# Nanobody design against a DUF465 domain-containing protein from Alphaproteobacteria

Target sequence: MDDSNSNEPLLPSKETLLAELVQLRARHAELEGALLDAQESGRPDLLEIARLKKLKLSVKDRIAWVEDALTPDIIA

Starting nanobody (VHH), numbered sequentially along the chain: EVQLVESGGGLVEAGGSLRLSCVASGLDLDDAAMAWFRQVPGQEREFVSHILISLGSTYYADSVKGRFTISRDNAKNAMYLQMNELKPDDTAVYYCAASELYVPPSPSGFKDGFWGQGTQVTVSS

All structures and binding outcomes here were computed, and none was measured.

## 1. L55Y + P104Y

The L55Y + P104Y form of the binder was predicted to grip the target far less tightly than the starting design, which remained the baseline. Binder Leu55 in CDR2 had packed against target Gln23 and Leu24, and Pro104 in CDR3 against target Trp65. The mutant could not be placed reliably, so its contacts were unknown; either tyrosine may have been too bulky.

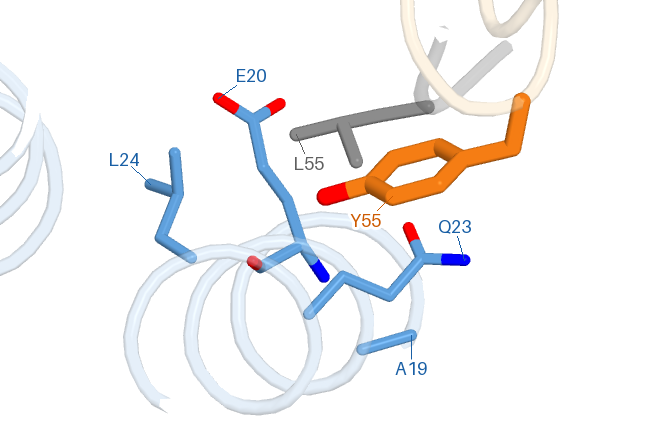
L55Y overlaid on the baseline pose near target Gln23 and Leu24, with the old side chain gray, the new one orange and target residues blue. Each close-up shows one of several predicted models, with close polar atoms joined by dashes; some don't hold up in repeat predictions, and the text doesn't count them.

## 2. Y102H + V103L

For this binder, Y102H + V103L greatly hindered predicted binding. In CDR3, Tyr102 had lain against target Leu24, Leu55, Ser58, Val59 and Arg62, hydrogen bonding to Arg27 and, through its backbone, to Ser58. Binder Val103 had made a backbone hydrogen bond to target Arg62. No dependable pose emerged, possibly because the smaller, more polar histidine suited that largely hydrophobic patch poorly.

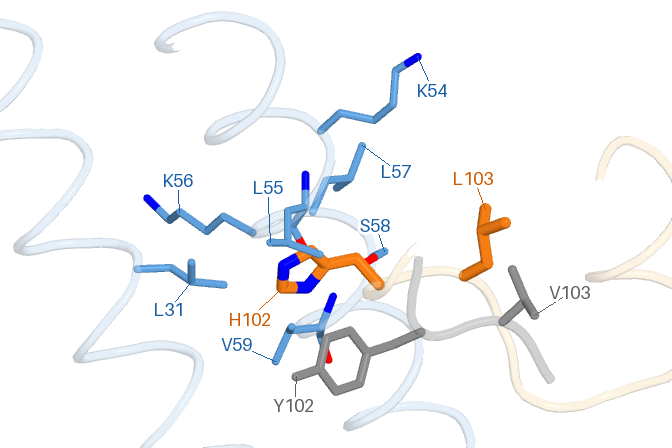
Y102H + V103L overlaid on the baseline pose, with target Leu55, Ser58 and Val59.

## 3. L52W + S57Y

In terms of predicted binding, L52W + S57Y was a long step backward from the baseline. In CDR2, Leu52 had only grazed target Glu20 and Arg62, while Ser57 had hydrogen bonded to Glu20. The mutant's placement was uncertain. Adding two large rings may have crowded this polar site and displaced the serine's hydrogen bond.

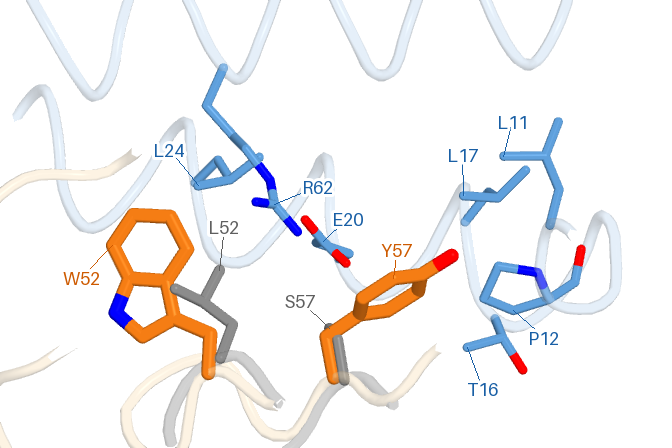
L52W + S57Y overlaid on the baseline pose, with target Thr16, Glu20 and Arg62.

## 4. P104T + P105L

What P104T + P105L did, basically, was sharply reduce predicted binding. Both CDR3 prolines had rested on target Trp65, and the mutant had no trustworthy pose. Proline stacks well on aromatic rings and stiffens the backbone, so replacing both may have cost packing and loop shape together.

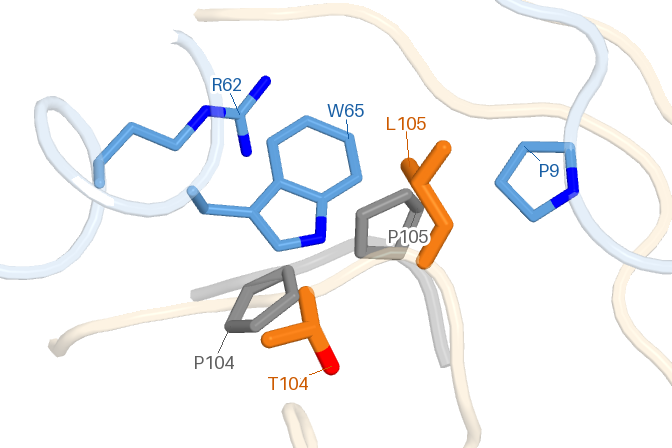
P104T + P105L overlaid on the baseline pose, with target Pro9, Arg62 and Trp65.

## 5. L52I + Y102P

One would expect the L52I + Y102P mutant to bind far more weakly than the baseline. Binder Leu52 had made only glancing contact, whereas Tyr102 had covered the patch around target Leu24 and Val59. The complex was not modelled convincingly. Proline was the likelier cause, since it removes the aromatic ring and restricts a backbone that had bonded to target Ser58.

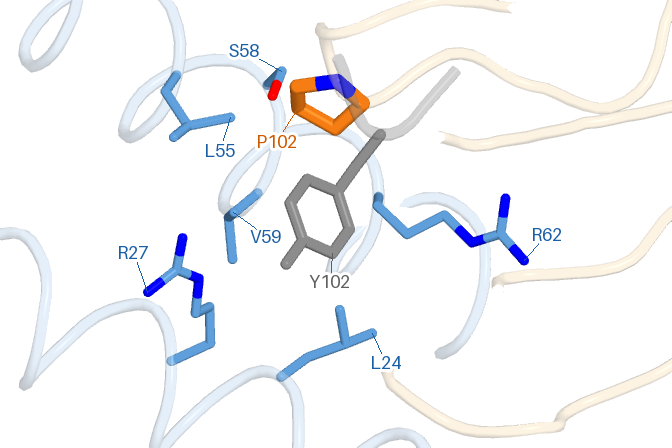
Y102P overlaid on the baseline pose, with target Leu24, Ser58 and Val59.

## 6. L55H + Y102L

The L55H + Y102L binder was modelled as gripping the target much less tightly. Both original residues had packed on target Leu24, and no reliable pose was found without them. Histidine made position 55 more polar, while leucine kept position 102 hydrophobic but lacked tyrosine's reach and hydroxyl. Either change could have been responsible.

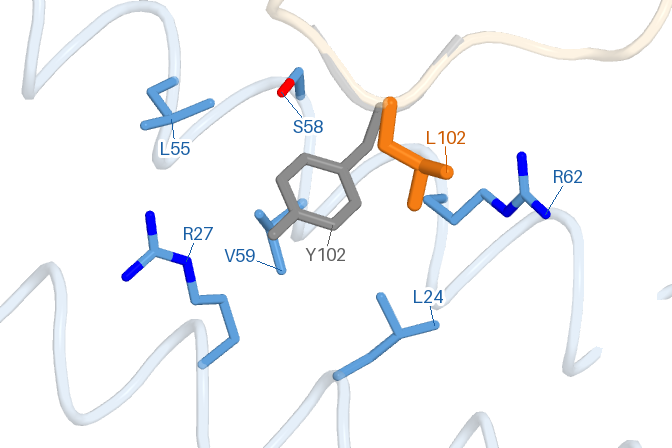
Y102L overlaid on the baseline pose, with target Leu24, Arg27 and Val59.

## 7. Y59L + L101Q

For this binder, Y59L + L101Q severely hindered computed binding. Tyr59, at the end of CDR2, had packed on target Pro12 and Trp65 and hydrogen bonded to Glu20 and Arg62. Leu101 in CDR3 had leaned on target Lys54, Leu55 and Ser58. The mutant's position was unresolved, but leucine cannot make tyrosine's side-chain hydrogen bonds, and glutamine probably offered a poorer hydrophobic surface.

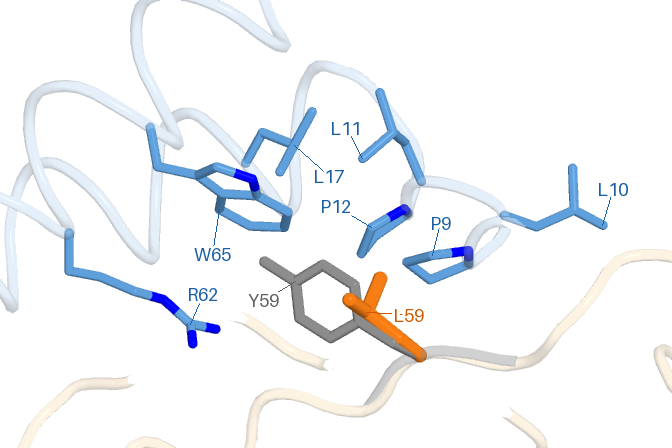
Y59L overlaid on the baseline pose, with target Pro12, Arg62 and Trp65.

## 8. A33S + P104R

In terms of predicted binding, A33S + P104R was an improvement, and it became the baseline. Position 33 in CDR1 had no stable target contact before or after. Binder Arg104 kept the packing on target Trp65 and added a salt bridge to Asp61. Elsewhere, binder Asp62 lost contact with target Leu10, and binder Tyr102 lost its hydrogen bond to target Arg27.

Arginine can lie along an aromatic ring while reaching a carboxylate, which may explain the gain, although neither substitution was tested alone.

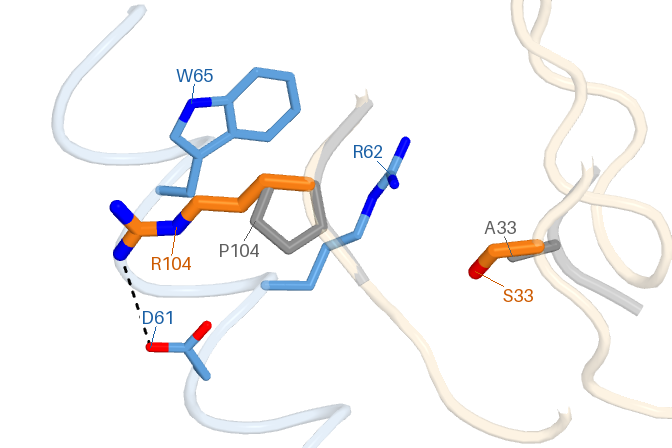
A33S + P104R, with target Asp61, Arg62 and Trp65.

## 9. V103Q + R104Y

What V103Q + R104Y did was greatly reduce predicted binding, and no credible pose remained. Tyrosine could not reproduce the salt bridge from binder Arg104 to target Asp61. However, proline had managed without that bridge, so a poor fit of the ring seemed a likelier explanation. Glutamine may also have disturbed the backbone bond from binder position 103 to target Arg62.

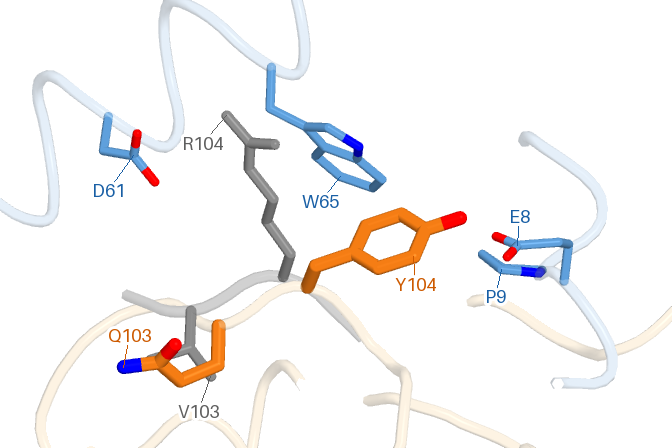
V103Q + R104Y overlaid on the baseline pose, with target Asp61 and Trp65.

## 10. Y102T + R104N

One would expect Y102T + R104N to bind far more weakly than the baseline. Binder Tyr102 had spanned target Leu24, Leu55 and Val59, and Arg104 had reached target Asp61 and Trp65. The mutant could not be positioned with confidence. Its short, polar replacements probably left both surfaces poorly covered.

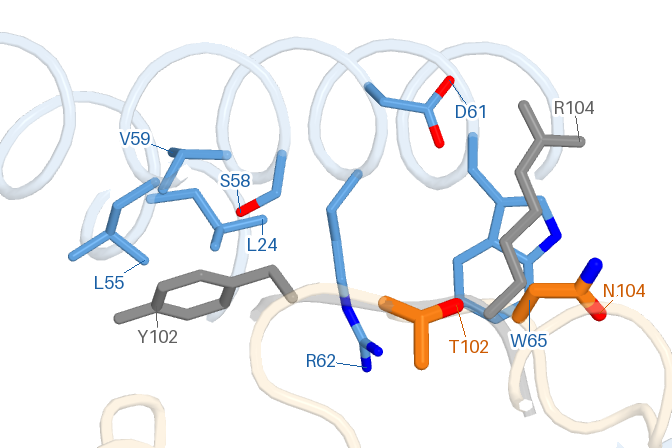
Y102T + R104N overlaid on the baseline pose, with target Leu24, Val59, Asp61 and Trp65.

## 11. L55N + S57Y

The L55N + S57Y form was predicted to hold the target far less tightly. Where binder Leu55 had packed on target Gln23 and Leu24, asparagine merely brushed Glu20 and Gln23. Binder Tyr57 packed on target Thr16, Ala19 and Glu20 but lacked serine's hydrogen bond to Glu20. The new ring contacts apparently did not compensate for losing that bond and the hydrophobic contact with Leu24.

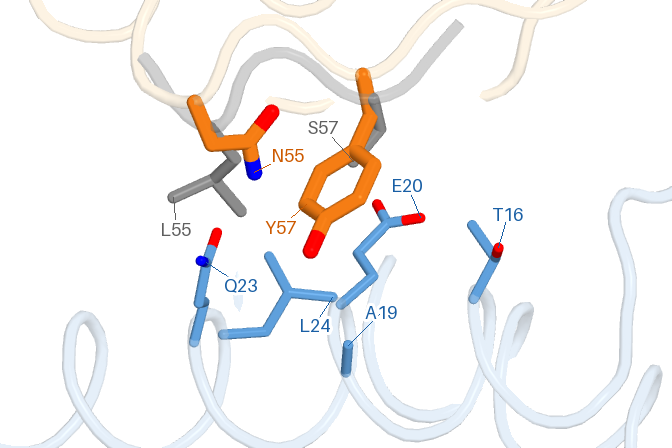
L55N + S57Y, with target Thr16, Ala19, Glu20 and Gln23.

## 12. L52V + L55I

For this binder, L52V + L55I strongly hindered predicted binding. Binder Leu52 packed on target Arg62 in this baseline, but the shorter valine only skimmed Glu20 and Arg62. Binder Ile55 retained target Gln23 and Leu24 and added Glu20. These modest contact changes did not explain so large a loss; branching close to the backbone may have altered the shape of CDR2.

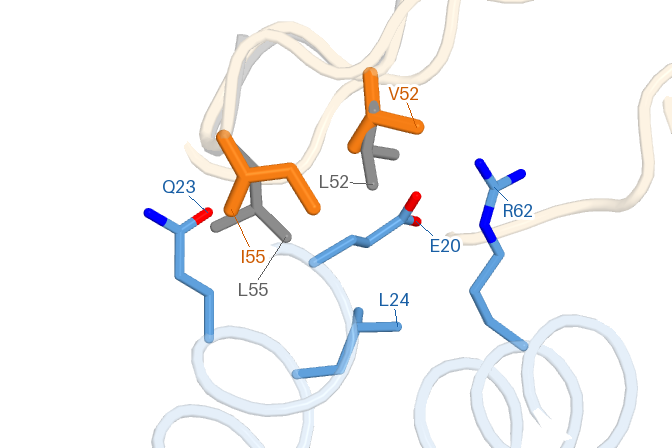
L52V + L55I, with target Glu20, Gln23, Leu24 and Arg62.

## 13. Y102H + P107L

In terms of computed binding, Y102H + P107L fell far behind the baseline and gave no dependable pose. Pro107 in CDR3 had no lasting target contact, though it may have shaped the loop. Histidine at binder position 102 had now accompanied a large loss with two different partner substitutions, suggesting that it could not replace tyrosine against target Leu24, Leu55 and Val59.

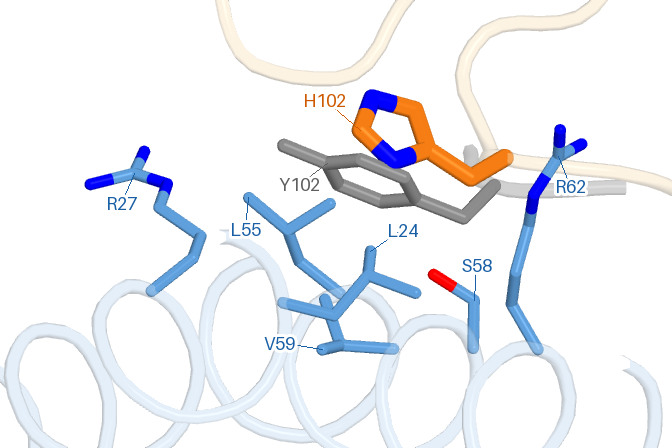
Y102H overlaid on the baseline pose, with target Leu24, Leu55 and Val59.

## 14. D28N + I53W

What D28N + I53W did was boost predicted binding, and both substitutions joined A33S + P104R in the baseline. Neither position 28 in CDR1 nor position 53 in CDR2 touched the target consistently, before or after. Binder Ser57 gained packing on target Glu20, while the salt bridge from binder Arg104 to target Asp61 was no longer seen. The contacts did not account well for the gain, which may have come indirectly from loop shape or charge.

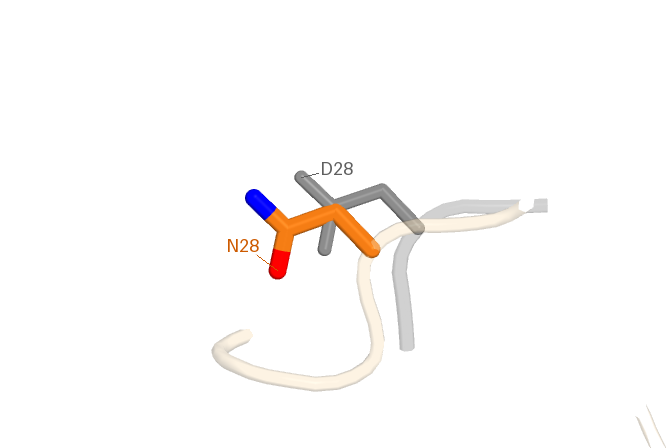
D28N, with no target residue near enough to be drawn.

## 15. R104M + P105A

One would expect R104M + P105A to bind more weakly than the baseline. Binder Met104 kept arginine's contact with target Trp65 and also packed on Arg62. Binder Pro105 had packed on target Pro9 and Trp65, whereas alanine only just reached Pro9. Losing the proline ring was therefore the more plausible cause, though the lost charge at 104 could also have mattered.

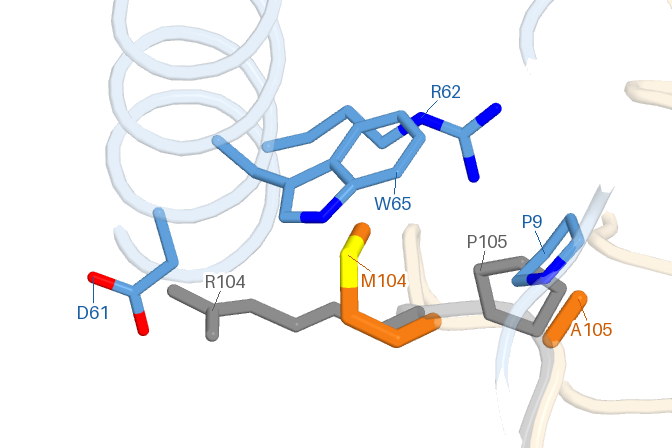
R104M + P105A, with target Pro9, Arg62 and Trp65.

## 16. Y102L + P105V

The Y102L + P105V binder was predicted to grip the target much less tightly and had no reliable pose. Binder Tyr102 had sat among target Leu24, Leu55 and Val59, and Pro105 against target Pro9 and Trp65. Both replacements were hydrophobic, which suggested that ring shape mattered at one or both sites.

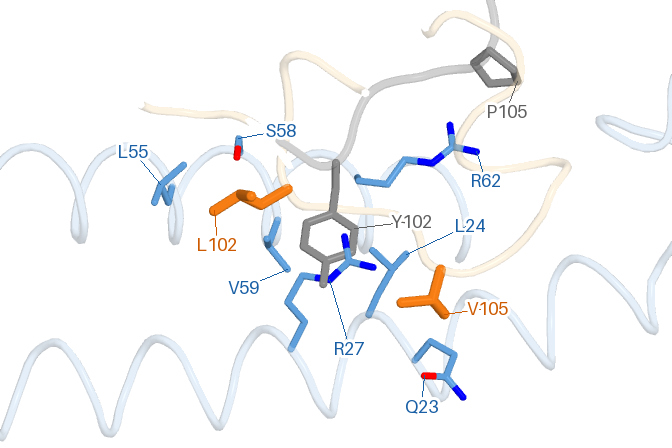
Y102L + P105V overlaid on the baseline pose, with target Leu24, Leu55 and Val59.

## 17. L101G + R104P

For this binder, L101G + R104P badly hindered predicted binding, and the modelled pose changed. Binder Gly101 gave up leucine's packing on target Lys54 and Leu55 and scarcely met Ser58. Binder Pro104 lay against target Arg62 instead of Trp65. Because the starting design had accommodated proline there, losing the Leu101 side chain probably did more to unseat CDR3.

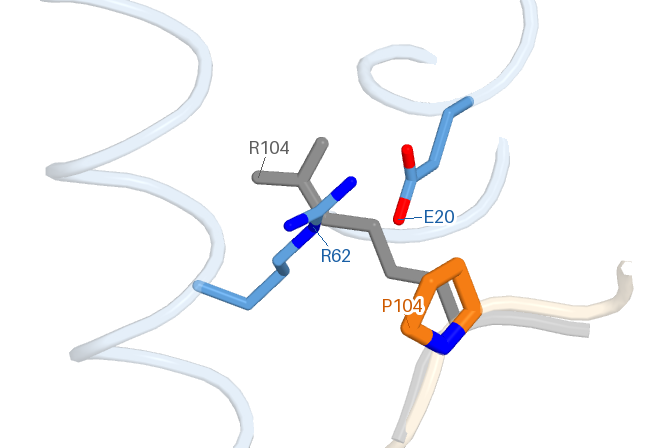
R104P, with the old binder overlaid on the new pose near target Glu20 and Arg62.

## 18. D31Q + L55W

In terms of predicted binding, D31Q + L55W was a major step backward from the baseline. Asp31 in CDR1 had formed a salt bridge with target Arg27 and packed on target Leu55. The mutant could not be placed reliably. Glutamine removed the charge needed for that bridge, and tryptophan may have fitted poorly where binder Leu55 had met target Gln23 and Leu24.

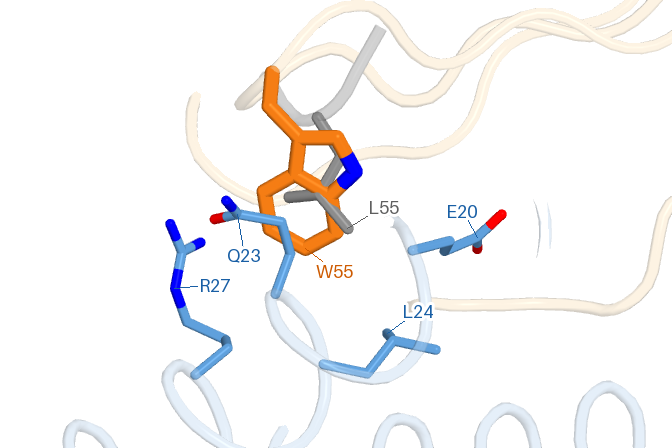
D31Q + L55W's L55W substitution, with target Gln23, Leu24 and Arg27.

## The best design

Mutant 14, carrying D28N + A33S + I53W + P104R, was the best overall. It had a confidently modelled interface and was predicted to bind far better than the start.

Final sequence: EVQLVESGGGLVEAGGSLRLSCVASGLNLDDASMAWFRQVPGQEREFVSHILWSLGSTYYADSVKGRFTISRDNAKNAMYLQMNELKPDDTAVYYCAASELYVRPSPSGFKDGFWGQGTQVTVSS

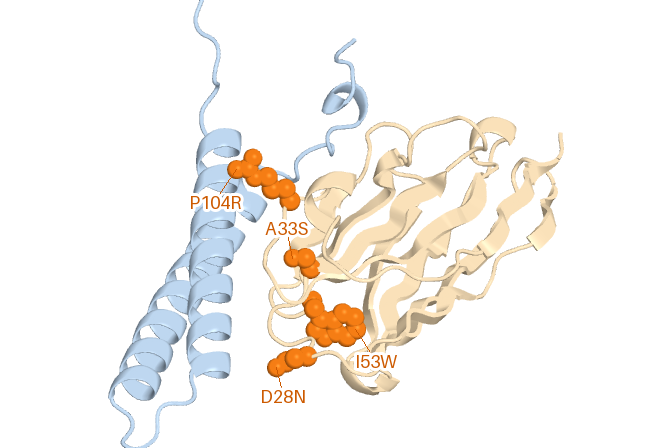
The final complex, with the target pale blue, the binder pale orange and side chains that differ from the start as orange spheres.

## What this target wants from a binder

The predictions favored keeping the original contact residues largely intact, though paired substitutions left individual contributions uncertain. In CDR3, that meant hydrophobic Leu101 against target Lys54 and Leu55, a large aromatic Tyr102 over target Leu24, Leu55 and Val59, and backbone hydrogen bonds from binder positions 102 and 103 to target Ser58 and Arg62. Target Trp65 was best served by a long arginine at 104 and a proline ring at 105.

Around target Glu20 and Arg62, the favored binder offered hydrogen bonds from His50, a small Ser57 and an aromatic Tyr59, with Leu52 packed alongside. Binder Leu55 covered target Gln23 and Leu24, and acidic Asp31 paired with target Arg27. Framework Phe47, Tyr60 and Lys65 met the target loop at Pro9 and Leu10.

The predictions argued against replacing binder Tyr102 or Pro105, shrinking Leu101 or making it polar, exchanging Leu55 even for isoleucine, and putting bulky rings at 52 or 57. They favored looking for gains at position 104 and at loop positions outside the direct interface, such as 28, 33 and 53.